# Mutating a minibinder against a Leptospira WGR domain protein

A tryptophan near the end of the target sequence was the only aromatic residue of the binding site. It lay on a short strand, preceded by a loop and a small helix. The target was a WGR domain protein from Leptospira, possibly a single domain of it, and the binder was a 75-residue minibinder. All structures and binding outcomes described here were computed, and none was measured.

Target sequence: MVRHFIYQKGRSEKFWSIEIGADSKSLNTAQGQGRGEAKSEKQAFESEELCQKKIESLVQTKLKEGYEEIFLAIKDINPFDLKVVADAKKQKGERLSVSVHGSSELLEEICSFDWLKHLELRDLTTLSDSLGNLKNLDHLEIKESGSLESIPESIGKLQTLTWLSIE

Starting binder: MKLILPKNKNVLVEFIAPGKIILTFGYDPEKGKFVLSDSRTKKYYPLKEEFEEDGYRVYVFEVDGEEYIFKEELQ

Structure prediction before any mutation:
């Protein structure tokens, strides 16, 4: 399970992510600035106990430095884009504009936000039938998603929709 | 392109293609029918086919050799 952390003070915007390896005896970290590329590191341990103690120590250090955790365990997405989605979920915001970077997992998460009225999605590789769950949706824009061949039939369930734009 | 229309007849659907052709589909109350137009030139594309199939009323338009198919649930 991947965990994501961000730091935002002044003009400084940094991210740090950590994931335990499949063998439970290694950890992977990734870090970077803003929406820039991540630099990844891996560390191996003699035991699962040592690995977990290191993870706890690293996390506590980041929290003390002023990082905040983002509770979306989705791989290969920049943590600042995850923050946009996590904030919308927490605040029940009616408007959301985000790139999903081709992630069907992130798209499915957003499709659970049934309070949304305005949604702009960018960089889709597929559309989800779950879009029909957005029963309050008034405005839908799908941008920068040139590989889409069709729109899911569930769009027909959106009784409140007044604007649909497909780029 | 195929789209099952939302049940709200007042929905406007916009298609933006590479090269910035903008097509708008919607119900025109003055004409009493659905229309497809180029938003920049104001060109209207005539309805090519209209028929009923599998519980839908199907509207077919052609734009520069490409079909745009809209399906409205009967009821």
């Amino acid at each position: 399970m991947v965990r994501h952390f961000i730091y935002q003070k002044g003009r400084s915007e940094k991210f740090w992510s950590i994931e335990i390896g499949a063998d439970s005896k290694s950890l992977n970290t990734a870090q970077g600035q803003g929406r820039g590329e991540a630099k990844s590191e891996k560390q191996a341990f003699e035991s699962e106990e040592l690995c977990q103690k290191k993870i706890e120590s690293l996390v506590q250090t980041k929290l003390k430095e002023g990082y905040e955790e983002i509770f979306l365990a989705i791989k290969d997405i920049n943590p600042f884009d995850l923050k946009v989605v996590a904030d919308a979920k927490k605040q029940k915001g009616e408007r959301l504009s985000v790139s999903v970077h081709g992630s069907s997992e992130l798209l499915e998460e957003i499709c659970s936000f049934d309070w949304l009225k305005h949604l702009e999605l960018r960089d889709l590789t597929t559309l989800s039938d779950s879009l029909g769950n957005l029963k309050n949706l008034d405005h839908l824009e799908i941008k920068e998603s040139g590989s889409l061949e069709s729109i899911p039939e569930s769009i027909g369930k959106l009784q409140t929709l007044t604007w649909l734009s497909i780029e | 392109m195929k789209l099952i229309l939302p049940k709200n007849k007042n929905v406007l659907v916009e298609f933006i293609a590479p090269g910035k052709i903008i097509l708008t589909f919607g119900y025109d109350p003055e004409k009493g029918k659905f229309v497809l137009s180029d938003s920049r030139t104001k060109k209207y594309y005539p309805l090519k086919e209209e028929f009923e199939e599998d519980g839908y009323r199907v509207y077919v338009f052609e734009v520069d050799g490409e079909e745009y198919i809209f399906k409205e649930e009967l009821q």

In the starting model, binder strand 2 paired with the tryptophan's strand. Binder L12, E14 and I16 made backbone hydrogen bonds along target T162, L164 and I166, and both L12 and E14 rested against target W163. Binder strand 1 lay over target I151, E153 and I155, while the loop between the two binder strands met target L161 and T162. Every mutation was made in the binder, and each variant was built on the running best and compared with it.

## The paired strand and its approach

With K2R/I4M/N8I/E14R introduced, the predicted verdict for binding was severe impairment. Binder E14 had lain against target W163 and hydrogen-bonded to S165, and binder N8 had bonded to the backbone of target L161. On strand 1, I4 had touched target E153, while K2 only grazed target I151. The variant could not be placed reliably. Isoleucine cannot make asparagine's side-chain hydrogen bond, and arginine reversed the charge at position 14, so either may have contributed.

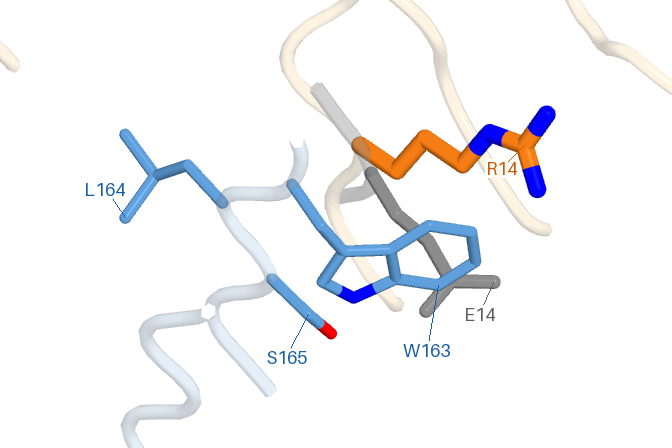
Binder E14R is shown beside target W163, L164 and S165, with the old side chain gray, the new one orange and target residues blue. Here and below, any dashes link polar atoms that lie close in one sampled model; only those that persist from model to model count as bonds in the text.

Set against the running best, the I4Y/V11L variant was predicted to bind more tightly. Binder Y4 kept the contact with target E153 and added a backbone hydrogen bond with G156. In the loop, L11 still touched target L161 and T162 but also reached W163, plausibly because leucine extends further than valine. The rest of the loop resettled: P6 left target L161 for G156 and Q159, and both K7 and N8 now hydrogen-bonded to target Q159. The two mutations could not be credited separately, and both were carried forward.

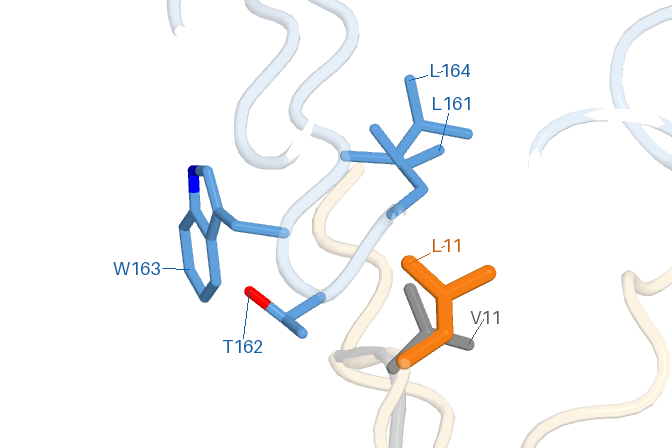
Binder V11L is shown with target L161, T162, W163 and L164.

In modelled binding, the L3V/N8E/L11K/E14I variant was greatly impaired. Binder L3 had sat among target I151, I155 and L164, N8 had bonded to the backbone of target Q159, and L11 and E14 had both touched target W163. No dependable arrangement emerged for the variant. Shortening one hydrophobic side chain and replacing another with a charged one may have loosened two parts of the interface together.

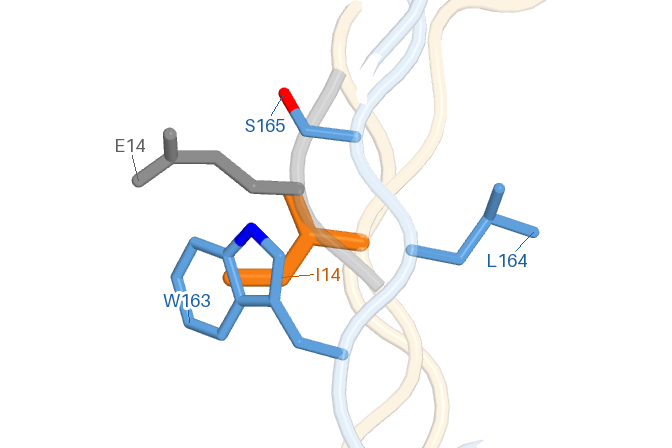
Binder E14I is shown with target W163, L164 and S165.

Owing to L11K/L12F, the predicted complex weakened sharply. These neighbours, where the loop entered strand 2, had both contacted target W163, and L12 had paired with the backbone of target T162 and L164. Their new contacts were undetermined. Lysine may have suited the largely nonpolar surface poorly, or phenylalanine may have crowded the tryptophan.

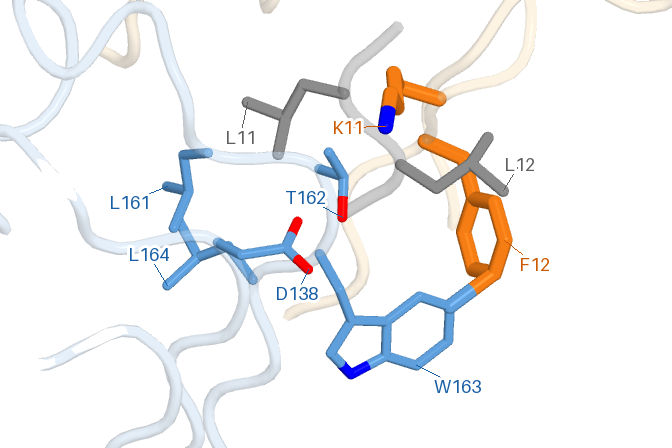
Binder L11K/L12F is shown with target D138, L161, T162, W163 and L164.

## The target helix and the loop beyond it

For predicted binding to the target, K2R/Y4R was essentially inconsequential, and neither mutation was kept. Binder R2 only brushed target I151, as the lysine had. R4 retained the contact with target E153 and the backbone bond with G156, and also leaned on that glycine. Binder K71 gained a salt bridge with target E153, without net benefit. Position 4 thus appeared not to require an aromatic ring, perhaps because its hydrogen bond came from the main chain.

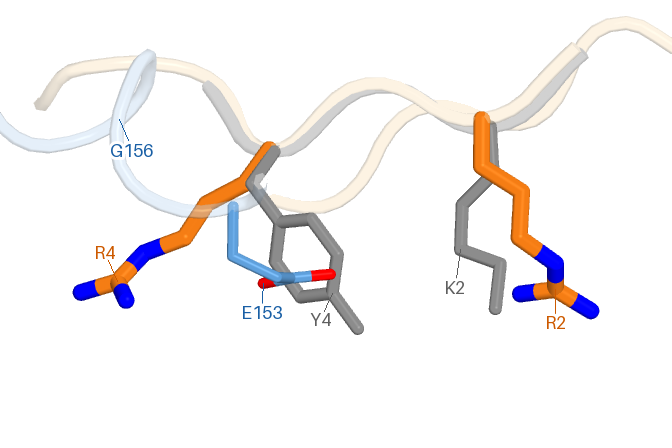
Binder K2R/Y4R is shown with target E153 and G156.

When Y4H/N8V/N10S/E14H was introduced, the computed result was a large loss of binding. The binder's position became uncertain, leaving only the old contacts as a guide. Y4 had met the target helix at E153 and G156, while N10 had scarcely reached target T162. Valine removed the amide with which N8 had bonded to target Q159, and histidine replaced the glutamate beside target W163. Both were plausible costs, although neither was isolated.

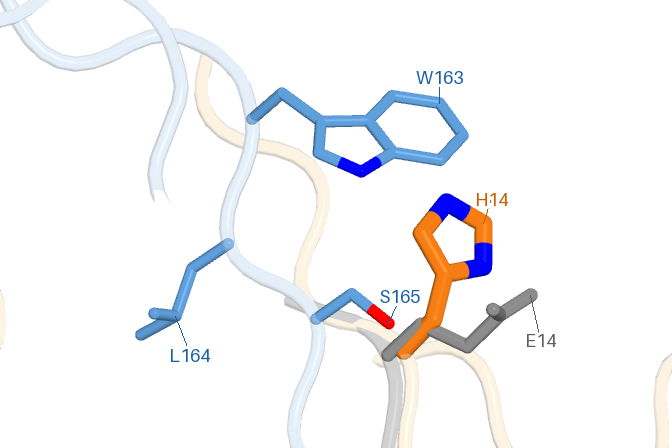
Binder E14H is shown with target W163, L164 and S165.

Compared with the running best, the P6I/E14I variant was expected to bind far more weakly. Binder P6 had nestled against target G156 and Q159, and E14 had lain on target W163. The model gave no trustworthy placement afterwards. Because proline restricts the backbone, its loss may have relaxed a loop shaped to follow the target, although the change on strand 2 could equally have been responsible.

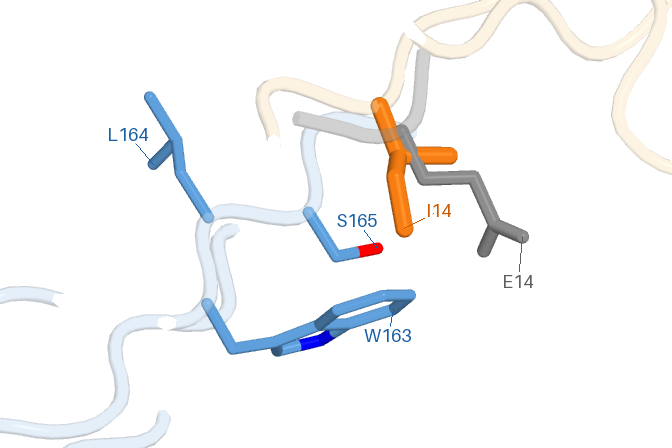
Binder E14I is shown with target W163, L164 and S165, with the variant laid onto the earlier design's pose.

## The binder loop and the entry to strand 2

In terms of predicted binding, the Y4Q/L11H/L12A/E14K variant was heavily impaired. Besides altering the residue facing target E153, it replaced binder L11, L12 and E14, the group gathered around target W163. No clear binding mode remained. A more polar residue at 11, a much smaller one at 12 and a reversed charge at 14 probably offered the indole ring a poorer surface.

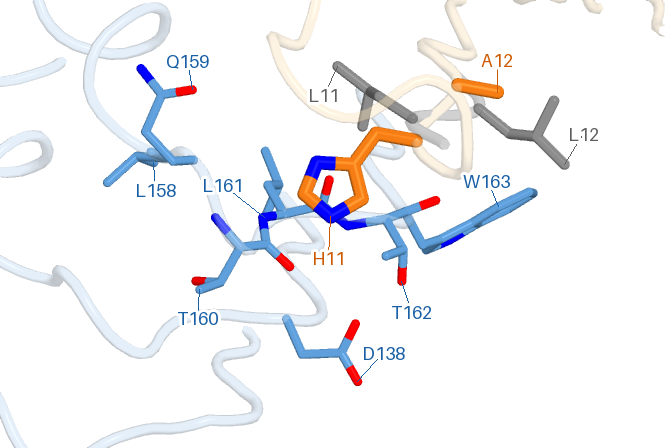
Binder L11H/L12A is overlaid on the earlier design's pose, with target D138 and L158 through W163.

As a result of M1R/L3Y/K7L/L11Y, the modelled complex became much weaker. Binder M1 and L3 had covered target I151, K7 had made a backbone hydrogen bond to target Q159, and L11 had spanned target L161 to W163. The new geometry was unresolved. A charged residue and bulky tyrosines may have fitted badly where flexible, nonpolar side chains had been.

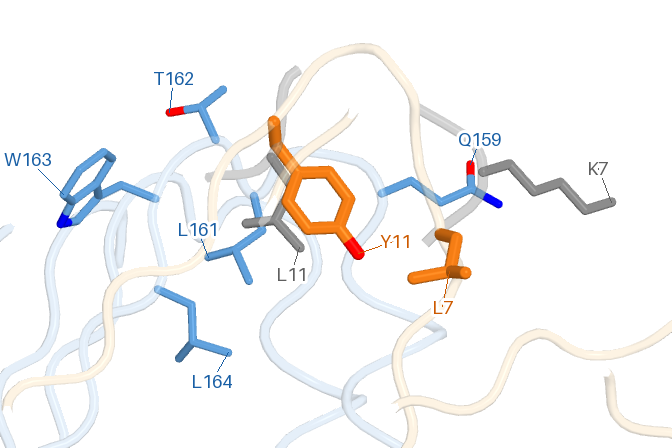
Binder K7L/L11Y is shown with target Q159 and L161 through L164.

For binding as computed, N8Y/V13N was very harmful. Binder N8 had hydrogen-bonded to the backbone of target Q159, and V13 had rested on target L164. The variant found no convincing position. Tyrosine was unlikely to reproduce asparagine's short-range bond, and an amide facing leucine would give up water without gaining a polar partner.

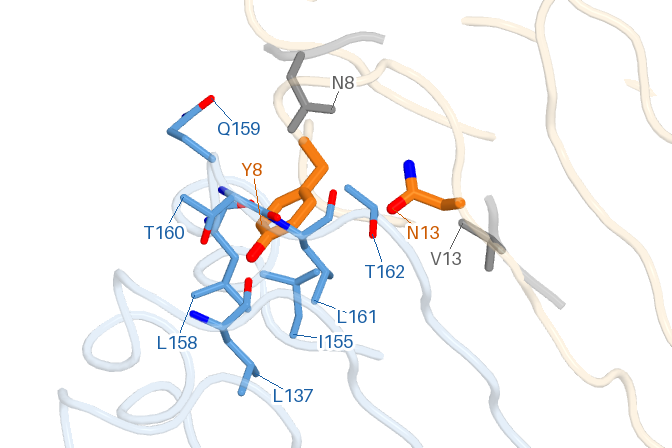
Binder N8Y/V13N is overlaid on the earlier design's pose, with target L137, I155 and L158 through T162.

With Y4L/L11K in place, the prediction was a steep fall in binding. Binder Y4 had contacted target E153 and G156, and L11 had touched target L161, T162 and W163, but neither replacement could be located with confidence. Lysine at 11 had now accompanied large losses with different partner mutations, which suggested that a charge was unwelcome there.

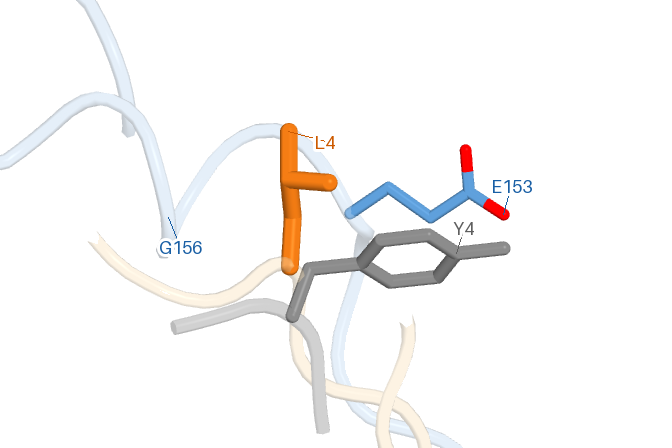
Binder Y4L is shown with target E153 and G156.

Relative to the running best, the L11K/V13P variant bound far more weakly in the prediction. It replaced the leucine beside target W163 and the valine on target L164, and no reliable complex resulted. In addition to any cost of the lysine, proline lacks a backbone amide hydrogen and fits poorly within a strand, so it may have distorted the segment that paired with the target.

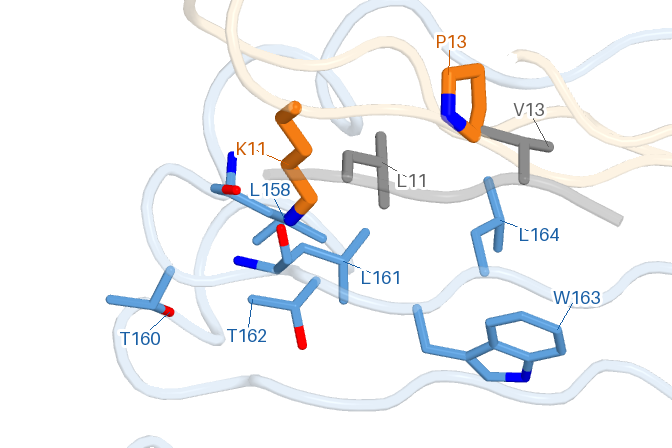
Binder L11K/V13P is overlaid on the earlier design's pose, with target L158 and T160 through L164.

As for modelled binding, the L5S/K7H/N8A/L12H variant was badly impaired. Binder L5 had only skimmed target G156, whereas K7 and N8 had bonded to target Q159 and L12 had lain against target W163. The variant's contacts could not be established. Alanine could not supply the side-chain bond at 8, and polar replacements for two leucines may have weakened packing within the binder or against the target.

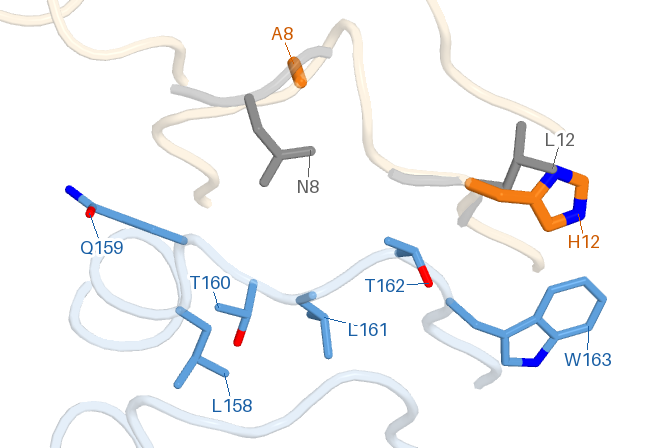
Binder N8A/L12H is shown with target L158 through W163.

Owing to K2R/Y4L/L11K/V13P, the computed complex weakened greatly. The old side chains had faced target I151, E153, W163 and L164, respectively, the first only marginally. Again the binder had no well-defined position. L11K/V13P had already produced a large loss, so the strand 1 mutations were not needed to explain this one.

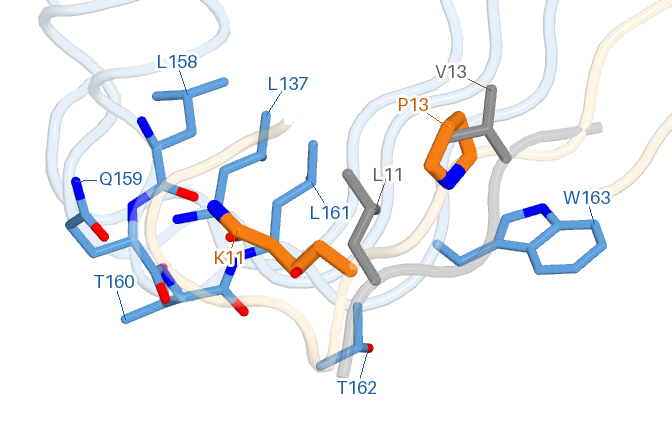
Binder L11K/V13P is overlaid on the earlier design's pose, with target L137 and L158 through W163.

## The patch around target I151 and the faces of strand 2

For expected binding, L3F/K7V made little difference, and it was not retained. The binder nevertheless shifted. Whereas L3 had contacted target I151, I155 and L164, F3 met target E149, S150, I151 and I166. V7 had no persistent contact in place of the bond to target Q159. Binder M1, Y4 and P6 lost their packing against target I151, E153 and Q159, respectively. In exchange, binder L5 reached target I151 and L164, and binder K71 formed a salt bridge with target E153. The gains and losses apparently balanced.

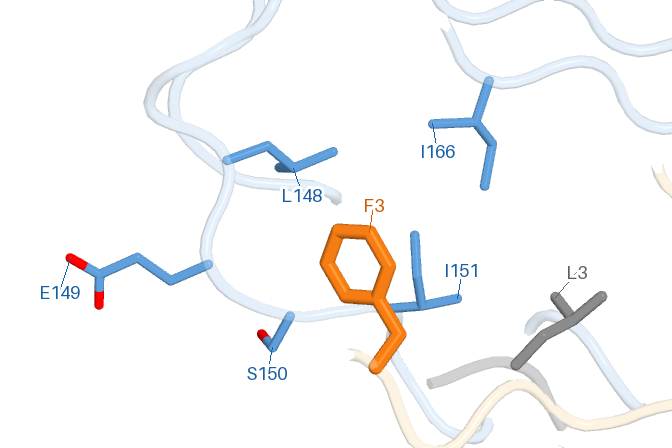
Binder L3F is shown with target L148 through I151 and I166, with the old binder laid onto the new pose.

When Y4L/E14F was introduced, the predicted verdict for binding was impairment. Binder L4 touched target E153 and G156 but lacked the backbone bond that Y4 had made to the glycine. F14 preserved the strand pairing and the contact with target W163 and also touched S165, while binder L12 lost its contact with the tryptophan. The phenyl ring may have displaced useful packing, but its effect could not be separated from that of the missing hydrogen bond.

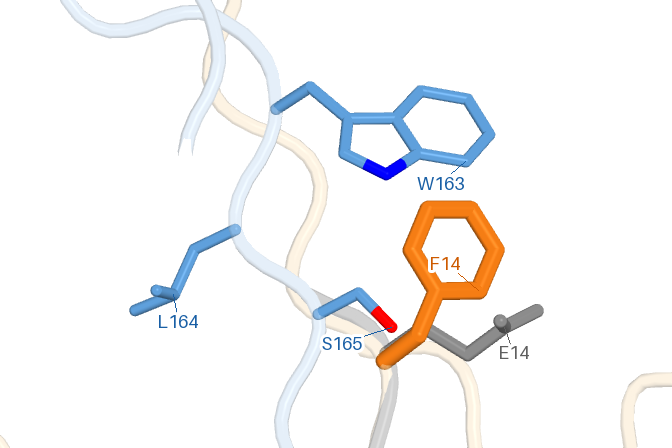
Binder E14F is shown with target W163, L164 and S165.

Against the running best, the L3P/L11I variant was predicted to bind much more weakly. Binder L3 had occupied the patch around target I151, and L11 had reached target W163. The variant's orientation was too uncertain to assign contacts. Proline may have disrupted strand 1, and isoleucine, which branches closer to the backbone than leucine, may have fitted the loop differently.

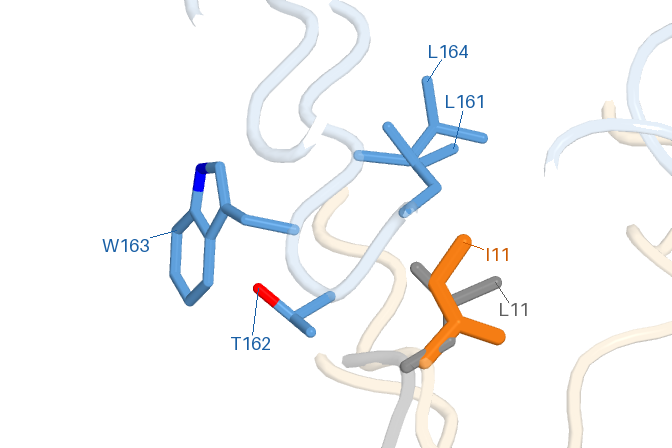
Binder L11I is shown with target L161, T162, W163 and L164.

In predicted binding, the L3I/L12V/V13I/G32K variant was improved, and it became the running best. Binder V12 kept the backbone bonds with target T162 and L164 and the contact with W163, and I13 stayed on target L164. I3 touched only I151 of its former target partners, binder M1 lost its contact there, and position 32 on strand 4 had no lasting target contact before or after. The contacts did not explain the gain. Valine and isoleucine favor strands and glycine generally does not, so a steadier binder sheet was one possibility.

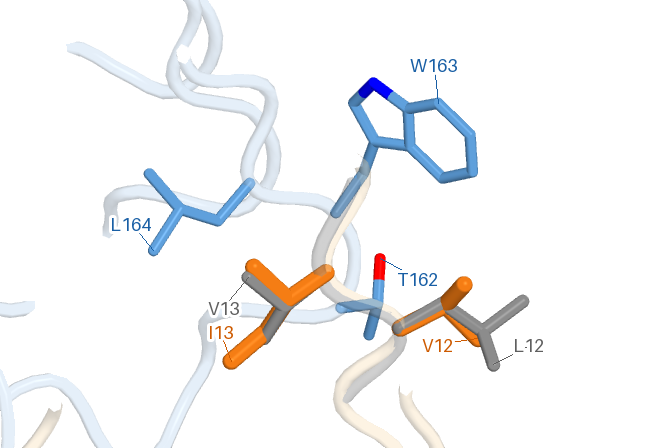
Binder L12V/V13I is shown with target T162, W163 and L164.

## The interface as a whole

The best design overall carried L3I/I4Y/V11L/L12V/V13I/G32K and was predicted to bind far better than the starting binder. Its confidently modelled interface also included hydrogen bonds from binder E14 to target S165 and from binder Y56 to target E153.

Final binder: MKIYLPKNKNLVIEFIAPGKIILTFGYDPEKKKFVLSDSRTKKYYPLKEEFEEDGYRVYVFEVDGEEYIFKEELQ

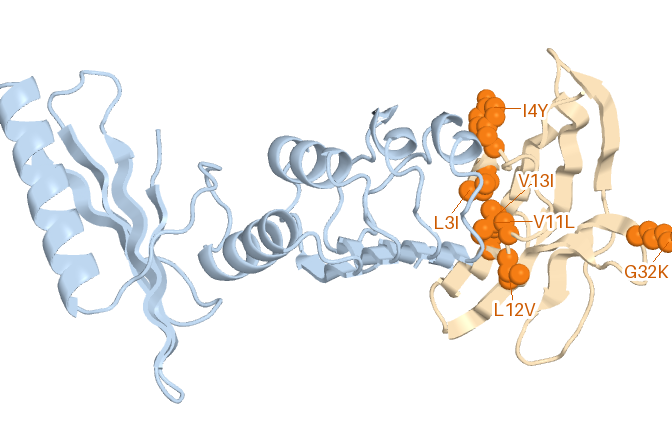
The whole final complex is shown with the target pale blue, the binder pale orange and the side chains that differ from the start as orange spheres.

The predictions favored a binder whose positions 12, 14 and 16 paired with the backbone of target T162, L164 and I166. Around target W163, they favored leucine at binder position 11, valine or leucine at 12, and glutamate at 14. On the strand's other face, valine or isoleucine at 13 and phenylalanine at 15 covered target L164 and I166.

Toward the target helix, the better models had a hydrophobic residue at binder position 3 against target I151, and a residue at 4, tyrosine or arginine, that kept the backbone bond with target G156. Binder P6, the backbone of K7 and the side chain of N8 held the loop against target Q159.

The predictions disfavored variants with proline in either contacting strand, lysine or other polar residues at 11, or replacements of binder N8 or E14. Because mutations were always made in combination, these preferences for individual positions remained inferences.